A tyrosine on a helix of the target, the DUF5085 domain-containing protein from Staphylococcus, stands between a run of acidic residues and a largely hydrophobic stretch of sheet. Across that sheet lie a second helix and a loop bearing a phenylalanine. The binder is a nanobody whose CDR2 and CDR3 loops span this site. All the structures and binding outcomes described here come from calculation, and none has been measured.

Target sequence: MNEMSYSNMMFRNVVYKEYLDFNIFELDTCAKDFYKLISEHNLKKNGPLIMAYTQVMKENMVNIELMLPVNKPLTSNENLNFRTYLCIDEMLHGRMIGEDYENQEKKVLTEIERFSKENNLKRISPYYHIINEVEGLKWIDIKVKVLEL

Starting nanobody: QVQLVESGGGLVQAGGSLRLSCAASGLTSSSGVMAWFRRAPGKEREFVAAILLWLEFTYYADSVKGRFTISRDHAKNTVSLQMNSLRPEDTAVYYCAARRSFLFSVSRDEEKYSYWGQGTRVTVSA

Structure prediction before any mutation:
Amino acid sequence: MNEMSYSNMMFRNVVYKEYLDFNIFELDTCAKDFYKLISEHNLKKNGPLIMAYTQVMKENMVNIELMLPVNKPLTSNENLNFRTYLCIDEMLHGRMIGEDYENQEKKVLTEIERFSKENNLKRISPYYHIINEVEGLKWIDIKVKVLEL
Amino acid sequence: QVQLVESGGGLVQAGGSLRLSCAASGLTSSSGVMAWFRRAPGKEREFVAAILLWLEFTYYADSVKGRFTISRDHAKNTVSLQMNSLRPEDTAVYYCAARRSFLFSVSRDEEKYSYWGQGTRVTVSA
Repeated sequence: MNEMSYSNMMFRNVVYKEYLDFNIFELDTCAKDFYKLISEHNLKKNGPLIMAYTQVMKENMVNIELMLPVNKPLTSNENLNFRTYLCIDEMLHGRMIGEDYENQEKKVLTEIERFSKENNLKRISPYYHIINEVEGLKWIDIKVKVLEL
Repeated sequence: QVQLVESGGGLVQAGGSLRLSCAASGLTSSSGVMAWFRRAPGKEREFVAAILLWLEFTYYADSVKGRFTISRDHAKNTVSLQMNSLRPEDTAVYYCAARRSFLFSVSRDEEKYSYWGQGTRVTVSA
């Protein structure tokens, strides 16, 4: 029996950039650019890579936002943005483990939508994909902020 | 049109090492998953290793964990399989395979892979 859980996102010193009009199969290009910008600013990763769809369009075209906690603050500029905190509490939370994330993502999103409907909740954030790799263990957390109607 | 070309197969003694490479052409950049499968004489093709290209997450069959390493060379647009501590039971034709995949998915099912190389033979002698 599926169980829906709540959790928080709590990150400090987050750099981020939105990537517009990319094919979903070209996300490596976005990731390479994002990490290149981080390196050029002498920043180091201090948390998981976070991805959110900001828009989904026809023919596998997407807008995404990439976010990464880093070791120190940065003044935002044209090509890399910064926020001191990315903190969201009481988010619906699904976890994907293993290798078949495509099917697991569909299942998690479906369960979130079903639970939200049954409990009169409205989604007020994008779905955040928090991409974890720790000593060879890999999993992805999906989190979304909801409010009671 | 997508083409996958394997190289690096050969004969090696047990305990030795071999490095296979797979060059991909016709894929629009890093569009999904690349994997290695193998077919031993008289057996069905089985999963060996895979890499989810944009995150570089790697996955291995239990029989090869700790001995084989899949990796990506961005400069050459190739995927390699480093095979160490080889055993006679690793003798097989090794195939490179690829699929376009949504964001995060890797599969061990050969049916999910749309593109296949012709294979490269690896023989491990006792």

Residues are numbered sequentially along each chain, without an antibody numbering scheme. Each step mutates the parent, meaning the best design up to that point, and is judged against it.

Step 1 is F102->R/L103->G in CDR3. Binder F102 rests against target I24 and E102, while L103 reaches target L27, M51 and Y53. The double mutant is predicted to bind far more tightly and becomes the parent. R102 lies along target I24 and F25 and hydrogen bonds to N60, and G103 only grazes the surface. Binder S30 and H74 lose their respective contacts with target D28 and K32. The new hydrogen bond may help, or glycine may let the loop settle more comfortably, but this step cannot separate the two.

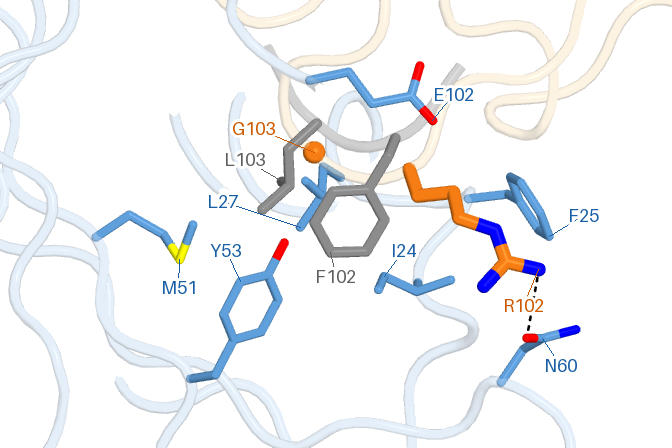
F102->R/L103->G near target I24, F25, L27, Y53 and N60, with old side chains in gray, new ones in orange and target residues in blue. In every panel, a dashed line is a polar contact in that particular model; the text counts only contacts that most of the models share.

Step 2, F57->N, replaces a CDR2 ring that sits against target Y101, I131 and K138. Computed binding goes down sharply, and the parent is kept. N57 makes only glancing contact with target I131 and K138 and no longer reaches Y101. A short polar side chain probably cannot cover this partly hydrophobic surface.

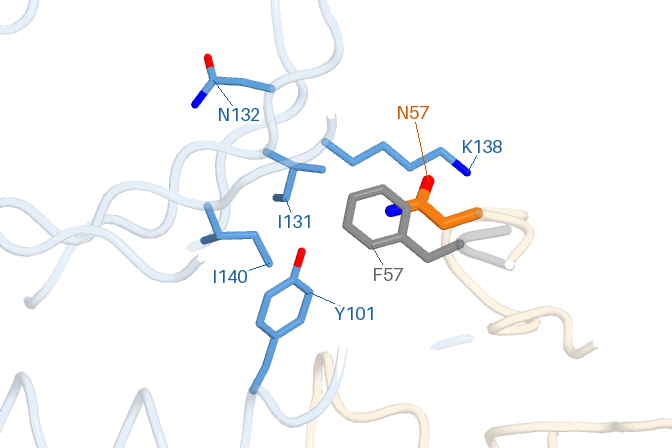
F57->N beside target Y101, I131 and K138.

Step 3 makes S29->N/S30->R in CDR1, where S29 skims target E26, D28 and T29, and S30 skims F25. The pair is predicted to be neutral and is not carried forward. N29 settles against target E26, while R30 finds no lasting partner. A positive charge near an acidic patch seems to offer little when it does not engage that patch.

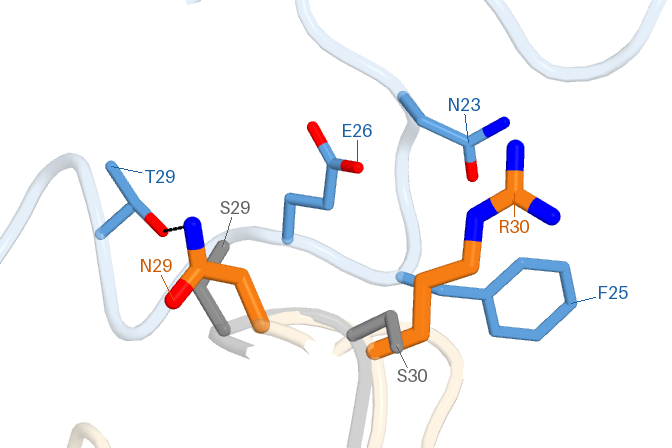
S29->N/S30->R with target F25, E26 and T29.

Step 4 is W54->K/R108->Y. In the parent, W54 of CDR2 lies against target L27, D28, A31 and M51, and R108 of CDR3 forms a salt bridge with target E99. The calculation strongly disfavors the mutant, so it is dropped. The nanobody shifts on the target, with K54 touching D28 and hydrogen bonding to T29, and Y108 meeting E99 and D100. Losing the indole's hydrophobic contacts is a plausible cost, although the salt bridge disappears at the same time.

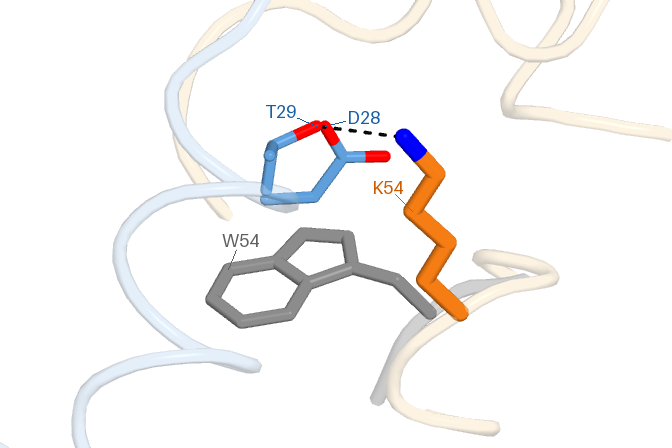
W54->K near target D28 and T29, with the old binder laid onto the new pose.

Step 5 combines F57->E/R100->N. Binder F57 covers target Y101, I131 and K138, and binder R100 leans on target F25. The result is a poorer predicted binder, and the parent stands. E57 still touches target Y101 and K138 but gives up I131, N100 stays on F25, and binder W54 loses target A31. A carboxylate at 57 may be unwelcome near the target's acidic residues, though the lost positive charge at 100 could also matter.

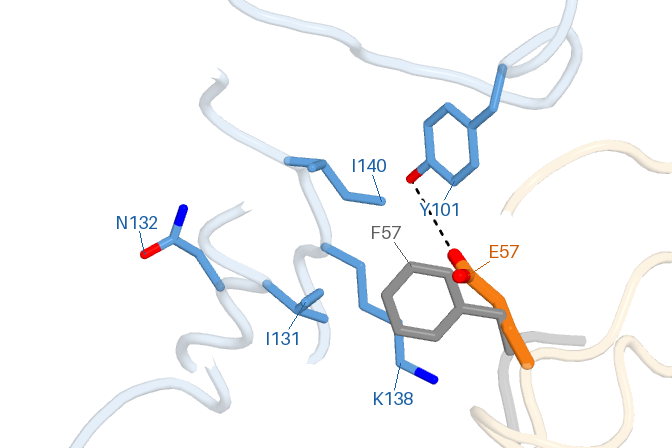
F57->E with target Y101, I131 and K138.

In step 6, Y59->Q/S101->K, the binder's tyrosine starts out against target E99 and its serine just brushes target I24 and F25. The mutant is predicted to bind much more weakly and is set aside. It cannot be placed reliably on the target, so there are no new contacts to explain the loss or to assign it to either mutation.

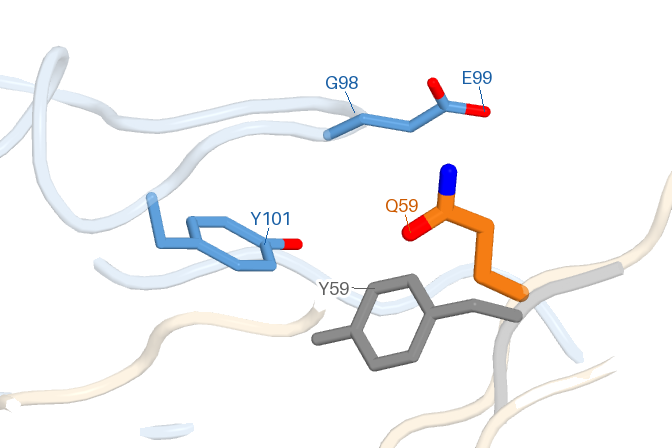
Y59->Q near target G98, E99 and Y101.

Step 7, R102->G, removes the side chain that lies on target I24 and F25 and hydrogen bonds to N60. Computed binding is essentially unchanged, and the parent keeps its arginine. G102 has only faint contact with target I24 and F25. The arginine's contacts therefore seem to add little net benefit, perhaps because ordering a flexible, well-solvated side chain costs about as much as it returns.

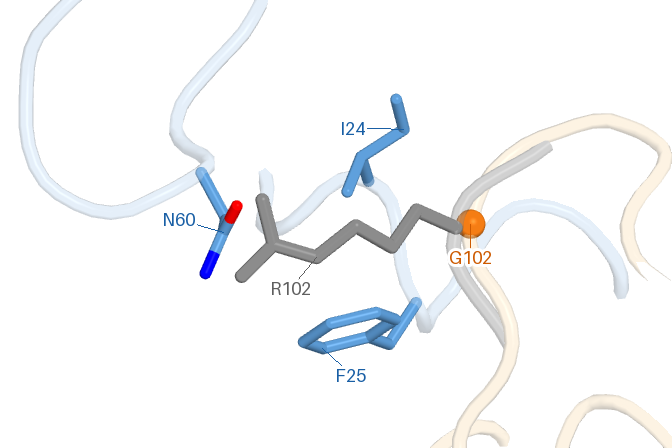
R102->G beside target I24, F25 and N60.

Step 8 is Y59->S/R102->S, replacing the ring that rests on target E99 and the arginine that meets target I24, F25 and N60. This combination is predicted to be deleterious and is not kept. S59 touches target E99 and hydrogen bonds to it, while S102 stays on I24 and F25. Since binder position 102 tolerates glycine, the missing tyrosine ring is the likelier cause, though it is not tested alone.

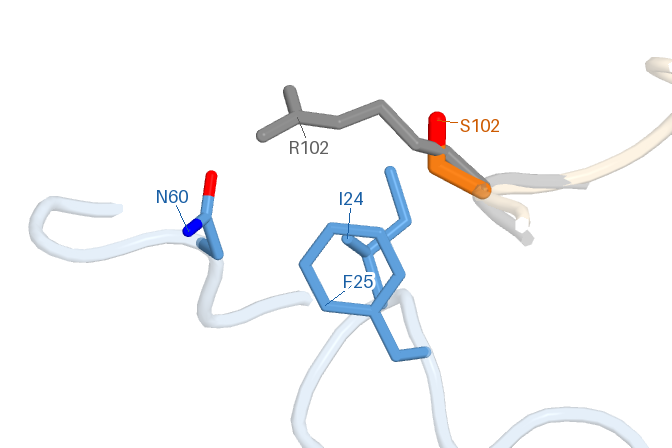
R102->S with target I24, F25 and N60.

Step 9 makes the single mutation L55->G at a CDR2 leucine that contacts target I131. Computed binding falls steeply, so the leucine stays. No dependable bound arrangement emerges for the mutant. The leucine probably supplies hydrophobic cover for the target's sheet, and glycine may also loosen the loop that presents binder W54 and F57.

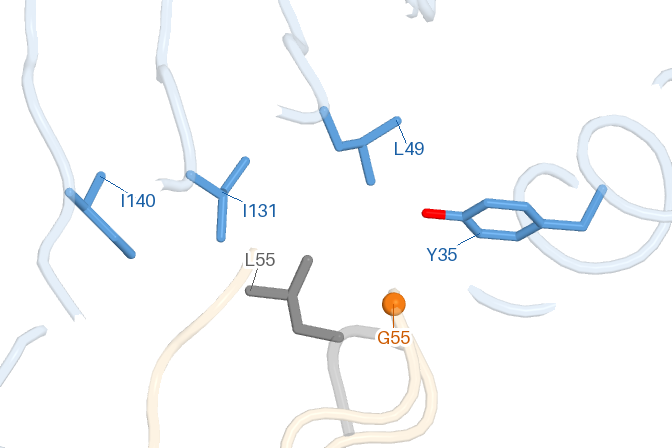
L55->G among target Y35, L49, I131 and I140.

Step 10 is E56->K/R100->W. Binder E56 has no consistent contact with the target, and R100 rests on target F25. The calculation disfavors the pair, leaving the parent as it is. K56 is also without a partner, and W100 takes the arginine's place on target F25. These contacts do not explain the decline.

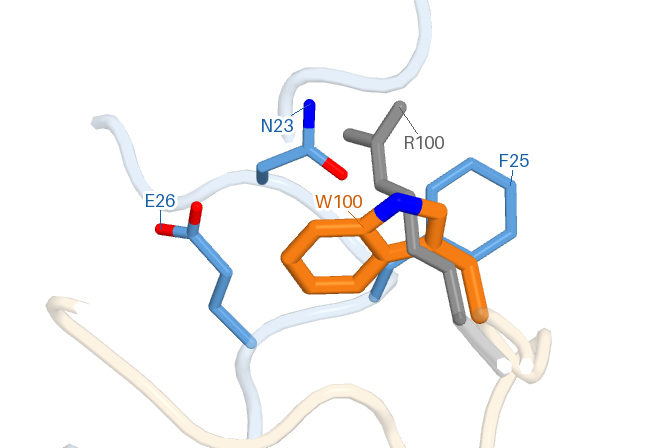
R100->W near target N23, F25 and E26.

Step 11 makes R102->F/S105->D in CDR3, where R102 meets target I24, F25 and N60, and S105 lightly touches target E102. The mutant is predicted to bind about as tightly as the parent and is not adopted. F102 contacts target I24, F25 and E102. D105 hydrogen bonds to the backbone of target Y101 and E102 but sits close to the negative charges of D100 and E102, and binder F57 loses target Y101. The new bonds and the repulsion may roughly cancel.

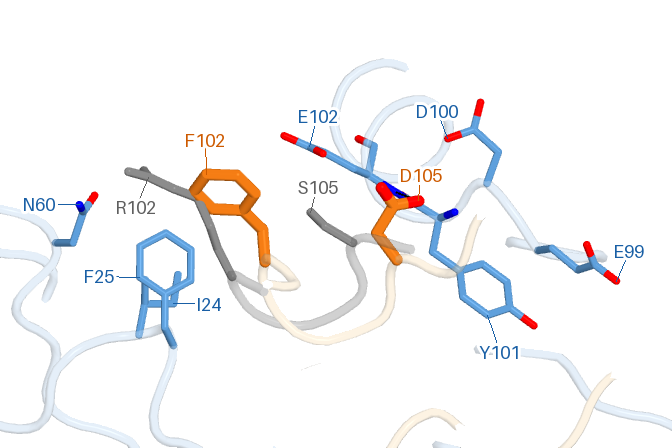
R102->F/S105->D with target I24, F25, D100, Y101 and E102.

Step 12, S31->I, changes a CDR1 serine that has no stable target contact in the parent. The mutation is predicted to be beneficial, and this design becomes the parent. The new isoleucine makes no stable target contact either, so direct contacts cannot account for the gain. A branched hydrophobic side chain might help organize the nanobody's own loops, but that is conjecture.

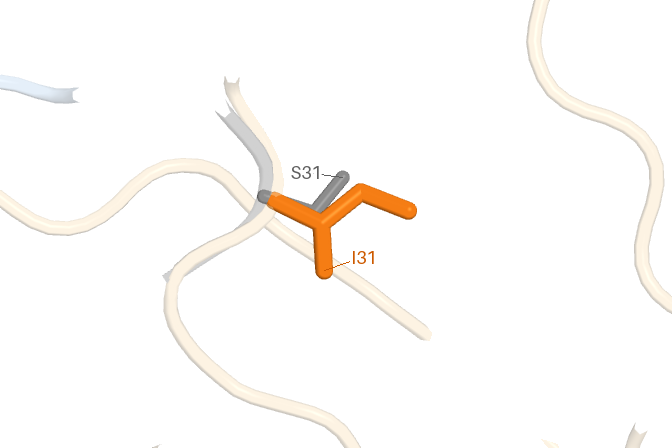
S31->I, with no target residue close enough to be drawn.

Step 13 is L53->K, at a CDR2 leucine lying against target D28. Computed binding holds level, and L53 is retained. K53 also lies against target D28 without forming a salt bridge, and binder S29 picks up target E26. The lysine's aliphatic stem may simply stand in for the leucine.

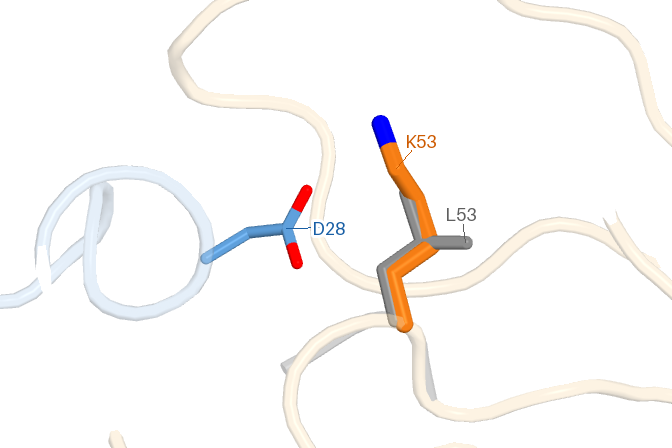
L53->K beside target D28.

Step 14 pairs Y59->N/F104->L. Binder Y59 touches target E99, while F104 of CDR3 sits in a pocket formed by target M51, Y101, E105, H129, I131 and I140. This is a much poorer predicted binder and is discarded. N59 remains on target E99, but L104 keeps only M51 and H129. The nanobody moves, and its W54 comes off target L27 and M51. Leucine probably underfills the pocket, although the change at 59 may share the blame.

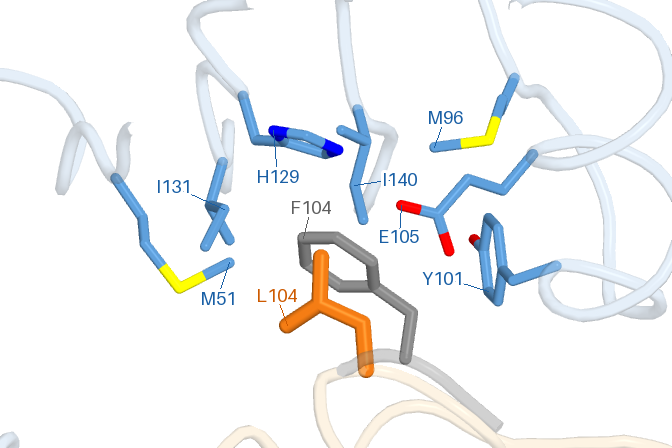
F104->L among target M51, Y101, H129, I131 and I140.

Step 15, R102->F, restores the starting residue where the arginine now rests on target I24 and F25. The calculation has no clear preference, so R102 stays. F102 touches the same target residues, with some rearrangement of contacts around binder W54, T58 and F104. Because the reversal costs nothing evident in this parent, L103->G is the likelier source of the large gain in step 1.

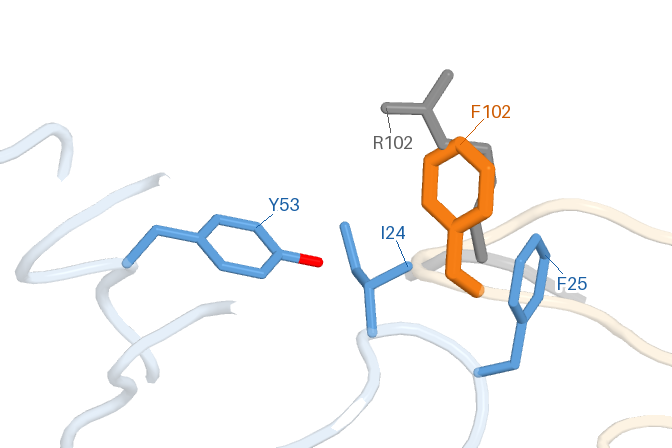
R102->F near target I24, F25 and Y53.

Step 16 is S30->I/F57->K. Binder S30 grazes target F25 and E26, and F57 lies on target Y101, I131 and K138. The mutant is predicted to bind more tightly and becomes the parent. K57 keeps the contact with target Y101 and adds a salt bridge to E99, while I30 remains peripheral. Backbone hydrogen bonds appear between binder S29 and target T29 and between binder W54 and target D28, whereas binder T58 and Y59 let go of target K138 and E99.

Lysine plausibly suits position 57 because it has the reach that asparagine lacks and, unlike glutamate, a charge complementary to target E99. Neither mutation is tested alone, however, so the gain belongs to the pair.

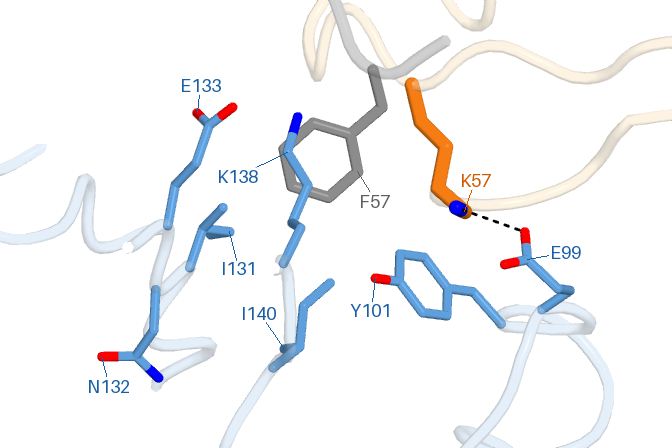
F57->K with target E99, Y101, I131 and K138.

Step 17 makes I31->Y/R102->Y. Binder I31 now just reaches target D28, and R102 lies on target I24 and F25 with a hydrogen bond to N60. Computed binding goes down by a wide margin, and neither mutation is kept. Y31 has no settled target contact, and Y102 stays on target I24 and F25. The backbone hydrogen bonds and salt bridge gained in step 16 vanish, and target E99 pairs with binder K65 and R108 instead. Earlier parents accept phenylalanine at 102, so a bulky ring at 31 disturbing the loops is the more plausible explanation, though unproven.

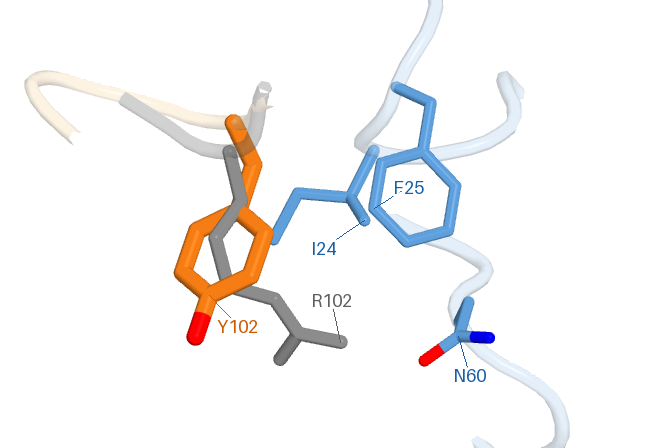
R102->Y beside target I24, F25 and N60.

Step 18 is L53->I/F104->W. Binder L53 rests on target D28, and F104 is surrounded by target M96, Y101, E102, E105, H129 and I140. The pair is predicted to be strongly deleterious, and the parent is retained. The calculation finds no trustworthy placement for the mutant. Tryptophan may be too large for the pocket, though a beta-branched residue at 53 could also distort CDR2.

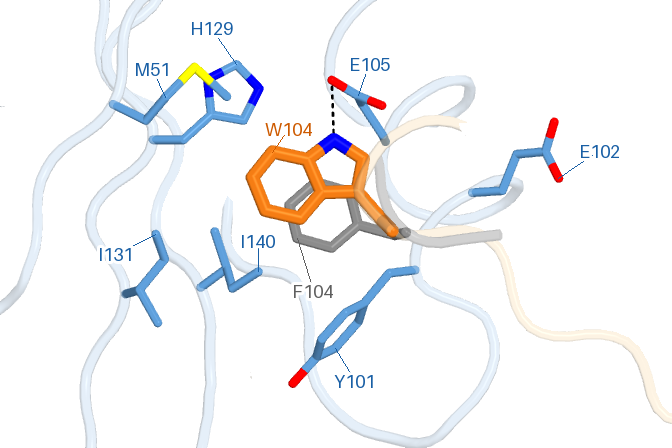
F104->W among target Y101, E102, E105, H129 and I140.

The best design overall is the one from step 16, which carries S30->I/S31->I/F57->K/F102->R/L103->G. It is predicted to bind far more tightly than the starting nanobody, and its interface is modelled with confidence.

Final nanobody: QVQLVESGGGLVQAGGSLRLSCAASGLTSIIGVMAWFRRAPGKEREFVAAILLWLEKTYYADSVKGRFTISRDHAKNTVSLQMNSLRPEDTAVYYCAARRSRGFSVSRDEEKYSYWGQGTRVTVSA

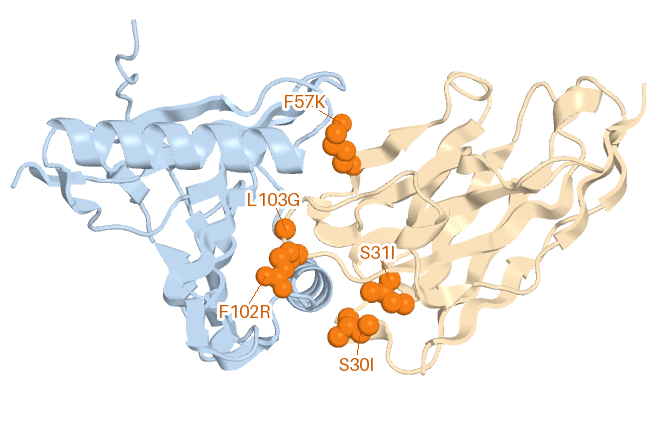
The whole final complex, with the target in pale blue, the binder in pale orange and the side chains that differ from the start as orange spheres.

The predictions favor a binder with a hydrophobic center made of W54, L55 and F104. W54 covers target L27, L49, M51 and I131, L55 meets target Y101 and I131, and F104 fills the pocket beside target Y101, H129 and I140. Only L55 is tested alone, so the case for tryptophan at 54 and phenylalanine at 104 rests on contacts and double mutants. Next to F104, glycine appears preferable to leucine at 103.

Around that center, the favored design answers acidic target residues with positive charges, pairing K57 with target E99 and the unmutated framework R72 with target D28. Binder position 57 also seems to need enough length to lie on target Y101. Isoleucine is favored at binder position 31 despite minimal contact, and Y59 and R100 are worth keeping, since every pair of mutations that replaces either is disfavored. Binder position 102 is permissive, with arginine, glycine and phenylalanine faring alike.

The calculations argue against glycine at binder position 55 and a short polar residue at 57. More tentatively, they argue against an acid at 57, lysine at 54, a large ring at 31 and any resizing of F104. Extra positive charge that finds no salt bridge brings no predicted gain, even against this acidic site.